# Mutating a nanobody against a DUF695 domain-containing protein

A methionine projects from a helix on the target, a DUF695 domain-containing protein from Sphingomonadales. Together with a phenylalanine and a valine on a nearby strand, it forms a hydrophobic patch bordered by aspartates and a loop. The starting binder, a 116-residue nanobody, meets this site with all three of its binding loops, CDR1, CDR2 and CDR3.

Target sequence: MGLHGPSLSRYRSGMPSSADRALYSNLVIIRWQYADANAGALPDDDTLERMTEFEDAVLEAADHEKYWGSGVAVLTENGVREWRFYTPDTSEFMDNFNRVLADKDAYPIDFQVFDDPEWIALAELQSAQSDGDGDDEDI

Starting nanobody: QLQLVESGGGLVQAGGSMRLSCAASGSIYNYMMGWHRQAPGKQRELVAAILVNWTGYDDSVKGRFTISRDNTKNTVYLQMNSLKVEDTAVYYCARLLNLNGRARYWGQGTQVTVSS

A model of the two together, with the target as the first chain:
Amino acid sequence: MGLHGPSLSRYRSGMPSSADRALYSNLVIIRWQYADANAGALPDDDTLERMTEFEDAVLEAADHEKYWGSGVAVLTENGVREWRFYTPDTSEFMDNFNRVLADKDAYPIDFQVFDDPEWIALAELQSAQSDGDGDDEDI
Amino acid sequence: QLQLVESGGGLVQAGGSMRLSCAASGSIYNYMMGWHRQAPGKQRELVAAILVNWTGYDDSVKGRFTISRDNTKNTVYLQMNSLKVEDTAVYYCARLLNLNGRARYWGQGTQVTVSS
Repeated sequence: MGLHGPSLSRYRSGMPSSADRALYSNLVIIRWQYADANAGALPDDDTLERMTEFEDAVLEAADHEKYWGSGVAVLTENGVREWRFYTPDTSEFMDNFNRVLADKDAYPIDFQVFDDPEWIALAELQSAQSDGDGDDEDI
Repeated sequence: QLQLVESGGGLVQAGGSMRLSCAASGSIYNYMMGWHRQAPGKQRELVAAILVNWTGYDDSVKGRFTISRDNTKNTVYLQMNSLKVEDTAVYYCARLLNLNGRARYWGQGTQVTVSS
């Protein structure tokens, strides 16, 4: 419902095999808070430019190289944009993530990692896509 | 909100060892955590960071310091070996935003003094 303010979601529509999911079992969530929670705003143009620079560097490298991470979602809601990756190994993910950004200024991001060998977090995004705008978030 | 409390600092002779602990009031298991230090008259600098099985270190401490965590105690550690007078500083535990030393939450700090 529009009660949440504007939001944007991009996510992978398919699923890899169960063997590939079990290999890429670590869900890495990277969050950029650009506004207070419940502010209802999307990022301003300057913030969006910096987010695009970050996103282009990291998502394109991960998609091309594949072995250290697979980007599966970019979600923007409630003053936060987050990028979700699955990786076989958090240490390898971080080493390559840092390599890709080595010549960039710092971004105001934090990291959170979950064990998700069945890719349940992506499946939940895919199933929630059809939620209606009748907007009973409370139904 | 997250509270971080450092302990384990004090006076130690050069060449000695010391272990710092950081107890968190909320879960830190899934977040990047780090140690910073601030020597008198200097800027606060990132010393070490950890995310799950990944660790990173400032070059000045690599090979001498080891960051680790105990998920059952919700605690982060900094083992400091082969201490030098230059390591004298207030050491802060932090939940990091990035590797350039920015943090969202800071502890109050613990003093480490290395005497010759």

All structures and binding effects here are computed, so experiments might show something different. Residues are numbered sequentially along each chain, without an antibody numbering scheme. Every mutation is in the nanobody, and each mutant is built on and compared with the baseline, the best design so far.

## Y31→Q + L99→V

Y31 in CDR1 lies against target Q112 and hydrogen-bonds to it, while L99 in CDR3 rests on target N98. Swapping in glutamine and valine leaves the nanobody a stronger predicted binder, and this mutant becomes the baseline.

V99 keeps the contact with target N98, Q31 only grazes target F111 and Q112, and binder R104 loses a hydrogen bond to target Q33. The contacts do not explain the gain, and neither mutation can be credited alone.

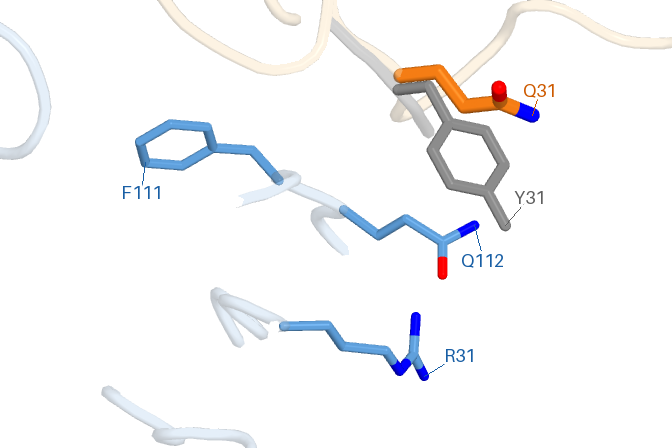
Y31→Q near target R31, F111 and Q112, with the old side chain gray, the new one orange and target residues blue. Only one of the repeated predictions is pictured each time, with dashes for its possible hydrogen bonds; the text follows the consensus of the predictions, so the two can differ.

## M32→I + L97→I

M32 in CDR1 sits against target F111, and L97 in CDR3 against target D110. What the two isoleucines do is sharply reduce predicted binding, so the baseline stands.

The mutant cannot be placed reliably on the target. Isoleucine is still hydrophobic, but it branches next to the backbone, which may spoil the fit at either position.

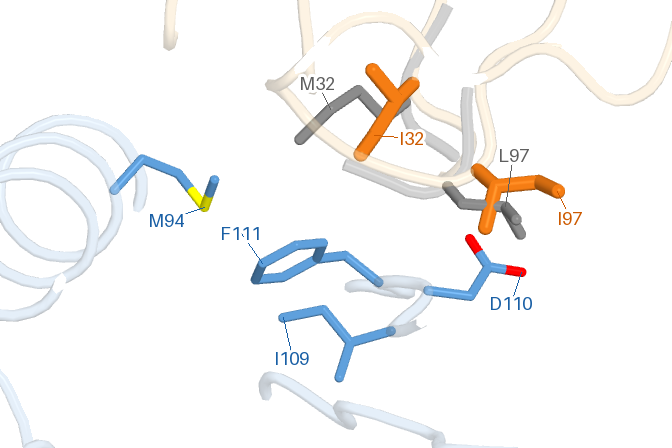
M32→I and L97→I with target M94, I109, D110 and F111.

## V52→G

V52 in CDR2 touches both T90 on the target helix and V113 on the target strand. The glycine mutant behaves as a compromised binder in the prediction and is set aside.

G52 barely reaches target T90. Binder N30 gains a contact with target F114, and binder W54 with target T90, but these apparently cannot replace a side chain that bridges helix and strand.

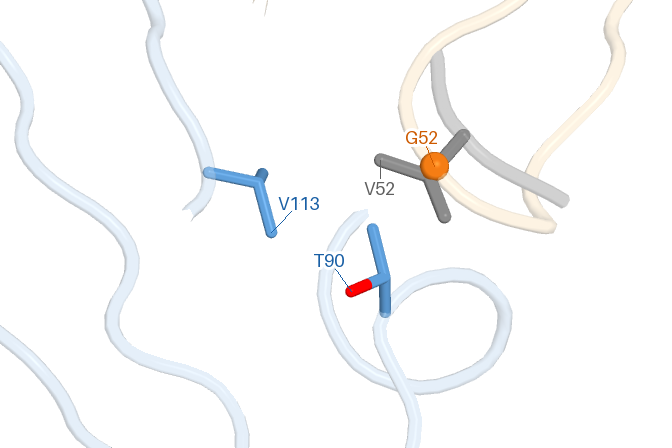
V52→G beside target T90 and V113.

## N30→H + L97→V

N30 in CDR1 lies against target V113, and their backbones share a hydrogen bond. L97 rests on target D110. For predicted binding, this pair of mutations is very harmful, and neither is kept.

No dependable model of the complex emerges. Histidine may be too bulky beside the strand, or valine too short to stand in for leucine, but the two effects cannot be separated.

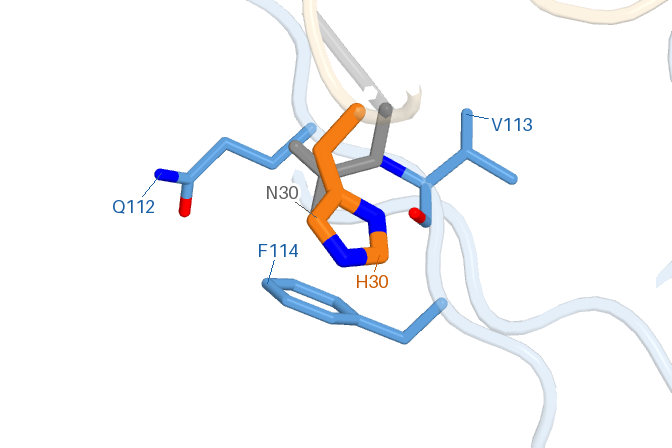
N30→H beside target Q112, V113 and F114.

## N30→D + R102→I

N30 pairs with the backbone of target V113, and R102 in CDR3 leans on target P108. Introducing aspartate and isoleucine leaves a much weaker predicted binder, so the baseline is unchanged.

D30 preserves the backbone pairing and adds a hydrogen bond to target Q112, while I102 makes no lasting contact. Both mutations make the nanobody more negative, which may be unfavorable at a site carrying several aspartates.

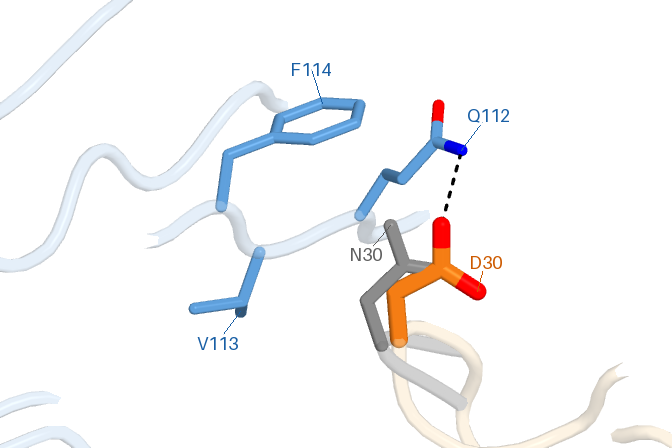
N30→D with target Q112, V113 and F114.

## L51→I + V99→I

L51 in CDR2 nestles among target T90, M94, F111 and V113, and V99 touches target N98. The effect of placing isoleucine at both positions is to reduce modelled binding, and the mutant is dropped.

I99 keeps its partner, but I51 no longer reaches target T90. A poorer fit in the hydrophobic patch is a plausible cause, although position 99 may contribute.

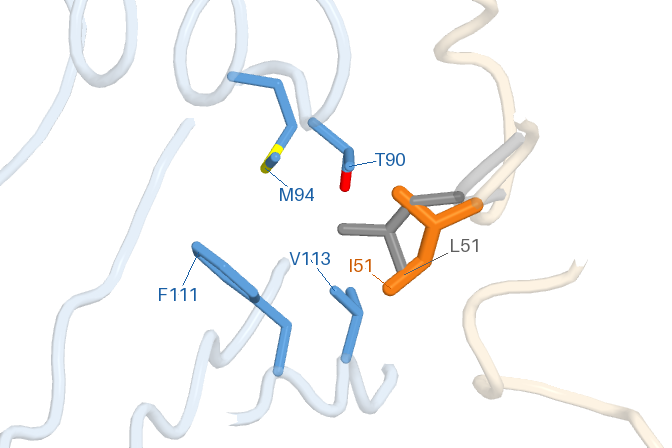
L51→I among target T90, M94, F111 and V113.

## L51→D + L96→F

L51 occupies the hydrophobic patch, whereas L96 in CDR3 only brushes target D110. This mutant is predicted to be a severely compromised binder and is not carried forward.

Its position on the target is uncertain. Burying a carboxylate among nonpolar side chains is generally costly, which makes D51 the likelier culprit, though the larger ring at position 96 is not tested separately.

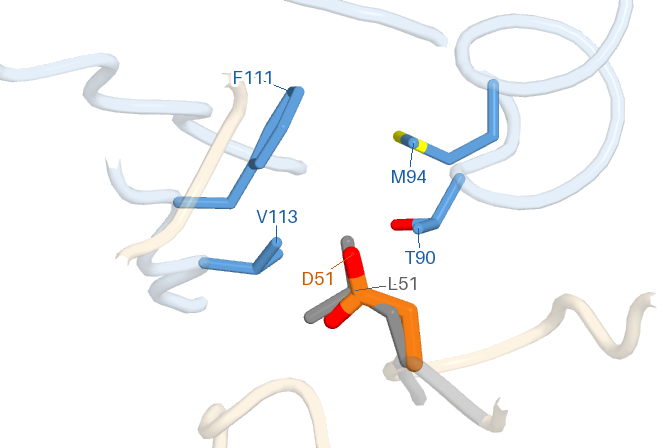
L51→D laid onto the earlier design's pose, with target T90, M94, F111 and V113.

## L96→T

Here L96, with its marginal contact to target D110, changes alone. For computed binding, threonine is beneficial, and T96 joins the baseline.

The new residue has no persistent contact with the target, so the interface offers no direct explanation. A smaller, more polar side chain might help CDR3 settle into its bound shape.

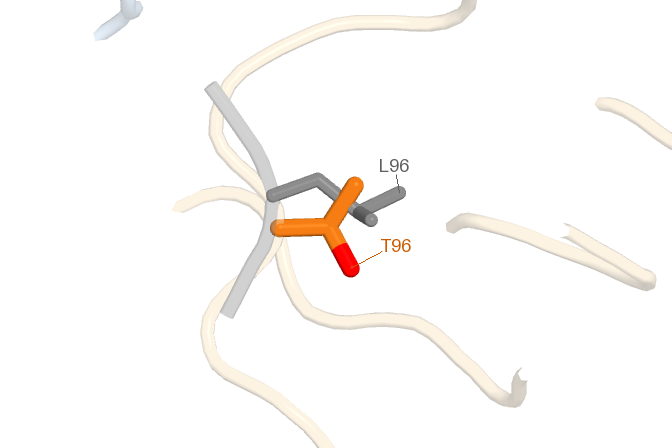
L96→T, with no target residue close enough to be drawn.

## Q31→Y + V52→G

Q31 lightly touches target F111 and Q112, and V52 spans target T90 and V113. Restoring tyrosine while introducing glycine leaves a weaker predicted binder, so Q31 and V52 stay.

Y31 regains its hydrogen bond to target Q112, and binder N30 adds contacts with target V113 and F114, but G52 only skims V113. Since V52→G is also unfavorable alone, the missing valine probably accounts for at least part of the loss.

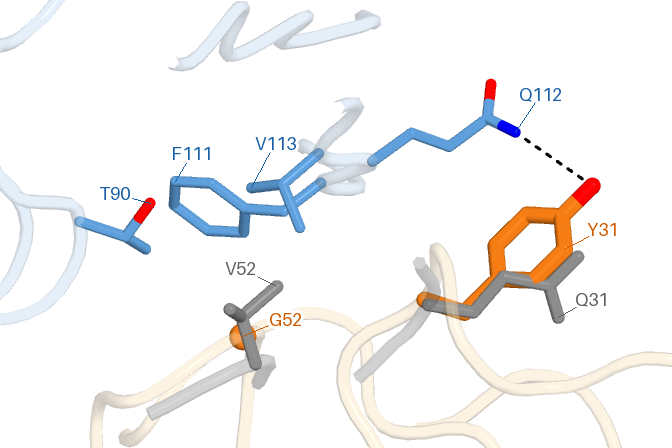
Q31→Y and V52→G with target T90, F111, Q112 and V113.

## N100→R

N100 in CDR3 rests on A106 in the target loop. What arginine does, essentially, is leave predicted binding as it was, and the baseline keeps N100.

R100 still touches target A106 and adds a hydrogen bond to the backbone of target K104. That bond may only just repay the cost of ordering a long, flexible side chain.

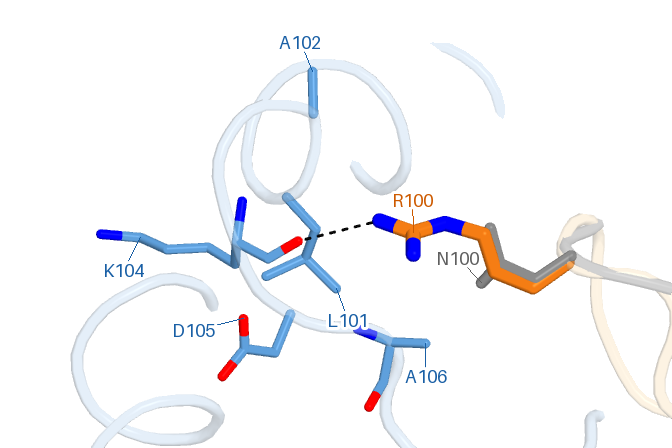
N100→R near target L101, A102, K104, D105 and A106.

## N100→R + R102→G

N100 and R102 both lie on the target loop, at A106 and P108 respectively. The double mutant behaves as a greatly improved binder in the prediction and becomes the baseline.

R100 now hydrogen-bonds to the backbone of target L101, A102 and K104 while staying against A106. G102 has no steady partner, and binder N30 gains a further hydrogen bond to the backbone of target V113. Arginine suits the end of a helix, where backbone carbonyls are often free to accept hydrogen bonds. Because N100→R alone changes little, glycine may give CDR3 the freedom to seat the arginine there, although R102→G is not tested by itself.

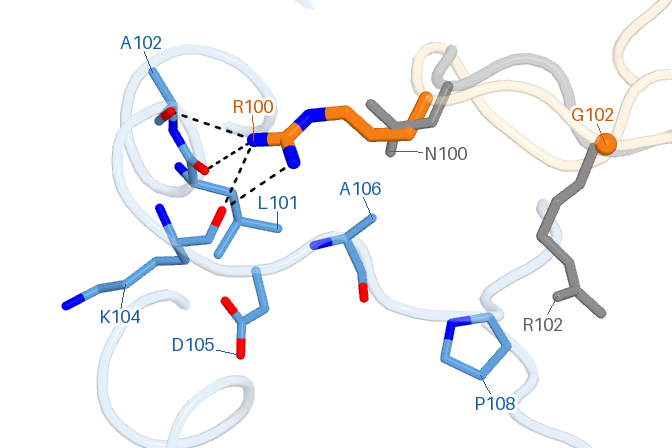
N100→R and R102→G with target L101, A102, K104, D105, A106 and P108.

## L97→S

L97 lies against target D110. For modelled binding, serine here is very harmful, and leucine is retained.

S97 makes only glancing contact with target I109, D110 and F111. Its neighbors loosen too: binder N98 stops packing against target I109, V99 leaves target N98, and R100 loses its bond to target L101. The leucine therefore seems to brace this whole stretch of CDR3.

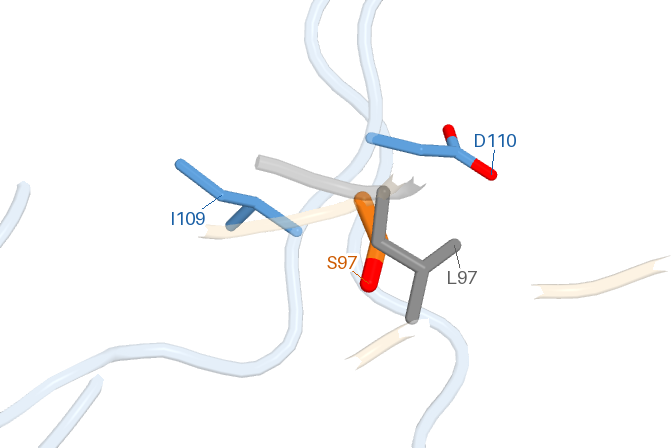
L97→S beside target I109 and D110.

## Q31→Y + N53→R

Q31 grazes target F111 and Q112. N53 in CDR2 sits against target S91, hydrogen-bonding to its backbone and to target D89. Swapping in tyrosine and arginine leaves a far weaker predicted binder, and the baseline holds.

Y31 again bonds to target Q112, and binder M32, L97 and R104 gain contacts. However, R53 hardly touches target S91 and makes neither of the asparagine's bonds, while binder N98 loses its bond to target I109. Arginine might look attractive near an aspartate, but it is probably too long for this spot. The tyrosine may share the blame.

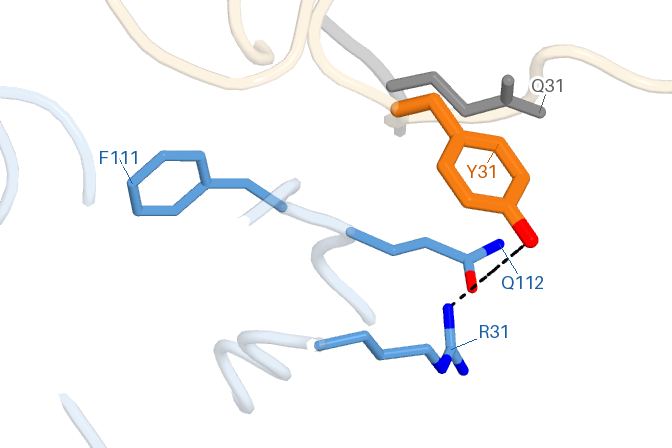
Q31→Y near target R31, F111 and Q112.

## R100→I

R100 bonds to the backbone of target L101, A102 and K104 and rests on target A106. What isoleucine does is greatly reduce computed binding, so arginine stays.

I100 keeps the contact with A106, but its side chain cannot donate hydrogen bonds. This suggests that, with G102 present, the value of arginine lies in its polar tip.

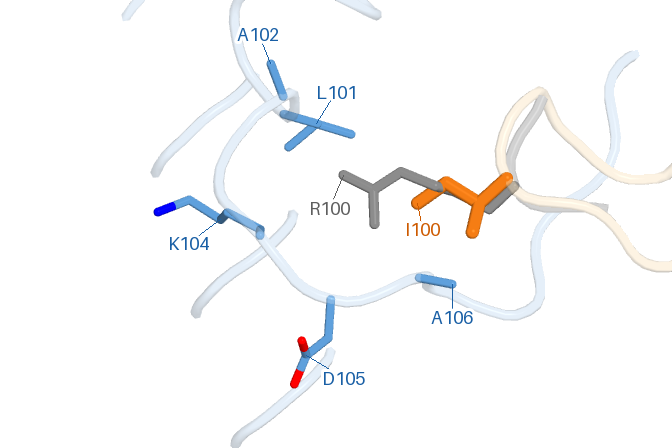
R100→I with target L101, A102, K104, D105 and A106.

## L51→R

L51 is surrounded by target T90, M94, F111 and V113. The arginine mutant is modelled as a badly compromised binder and is discarded.

No trustworthy bound arrangement is found. As with the mutant containing D51, the likely problem is a charge in a nonpolar patch, here compounded by extra length.

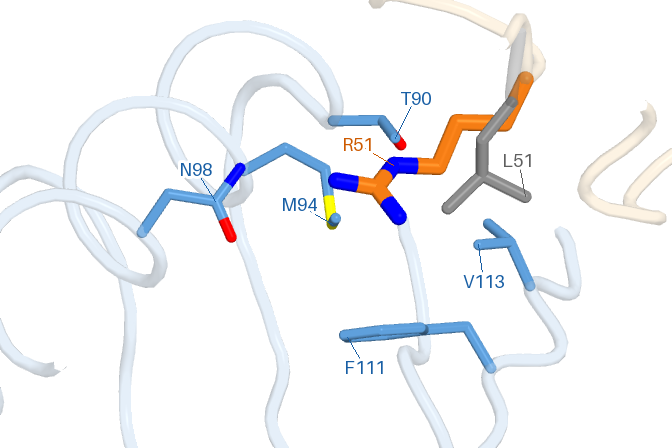
L51→R laid onto the earlier design's pose, with target T90, M94, N98, F111 and V113.

## N30→T + N98→T

N30 hydrogen-bonds to the backbone of target V113. Binder N98 in CDR3 bonds to the backbone of target Y107 and I109 and lies against I109. For predicted binding, the two threonines are very harmful, and both asparagines remain.

T30 keeps the backbone pairing with V113, loses the additional bond to it, and picks up target Q112 and F114. T98 loses both hydrogen bonds and scarcely meets I109. The contacts point to position 98, without excluding position 30.

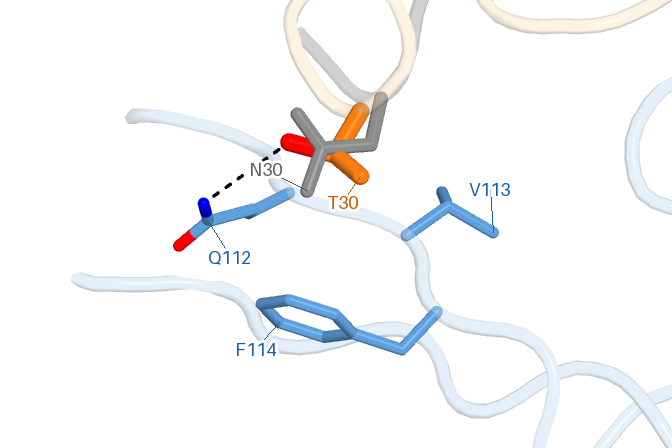
N30→T beside target Q112, V113 and F114.

## N98→Q

Binder N98, which holds the backbone of target Y107 and I109, is now lengthened by one methylene group. Swapping in glutamine leaves a weaker predicted binder, and the mutation is not kept.

Q98 still bonds to Y107 and pairs backbone to backbone with I109. However, V99 loses target N98, and R100 loses its bonds to target L101 and K104. The longer amide appears to fit only by displacing its neighbors.

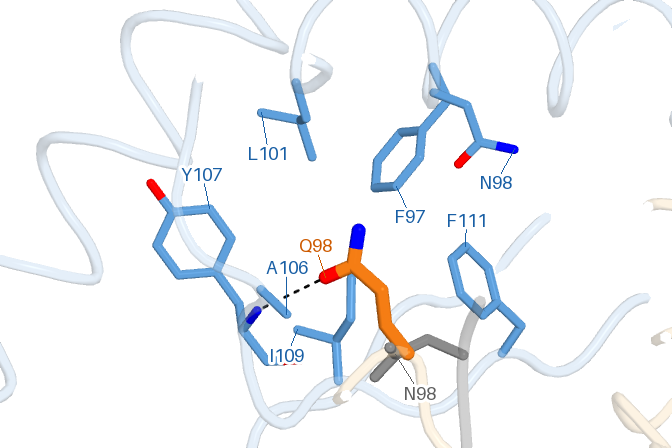
Binder N98→Q among target F97, N98, L101, A106, Y107, I109 and F111.

## The final design: Y31→Q + L96→T + L99→V + N100→R + R102→G

The best design overall is the baseline established by N100→R + R102→G. It is predicted to bind far better than the starting nanobody, and its interface is modelled with confidence.

Final nanobody: QLQLVESGGGLVQAGGSMRLSCAASGSIYNQMMGWHRQAPGKQRELVAAILVNWTGYDDSVKGRFTISRDNTKNTVYLQMNSLKVEDTAVYYCARTLNVRGGARYWGQGTQVTVSS

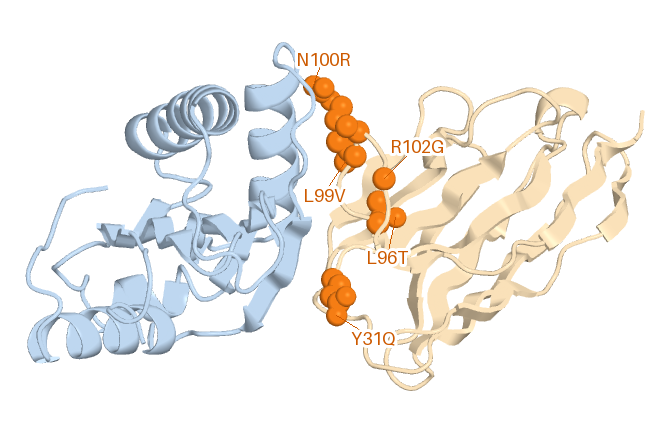
The final complex, with the target pale blue, the binder pale orange and side chains that differ from the start as orange spheres.

## What the target wants from a binder

At the hydrophobic patch, the predictions favor leucine at binder position 51, against target T90, M94, F111 and V113, with valine beside it at 52. At the rim they favor the short amide of N53, bonded to target D89 and S91. Binder N30 and M32 line the target strand at V113 and F111. Positions 30, 32 and 53 change only in double mutants, so their preferences are less certain. Binder W54 hydrogen-bonds to target D95 and binder R95 forms a salt bridge with target D110, but neither is varied.

In CDR3, the predictions favor leucine at 97 and hydrogen-bond donors that reach the target's backbone: asparagine at 98 and arginine at 100, the latter accompanied by glycine at 102. Threonine is preferred to leucine at 96, and Q31 and V99 are favored as a pair.

The predictions disfavor a charge at 51, removal of the side chain at 52, a small polar residue at 97, a longer amide at 98 and a nonpolar replacement for R100. Even conservative mutations call for care, because at this site the length and branching of a side chain appear to matter alongside its chemistry.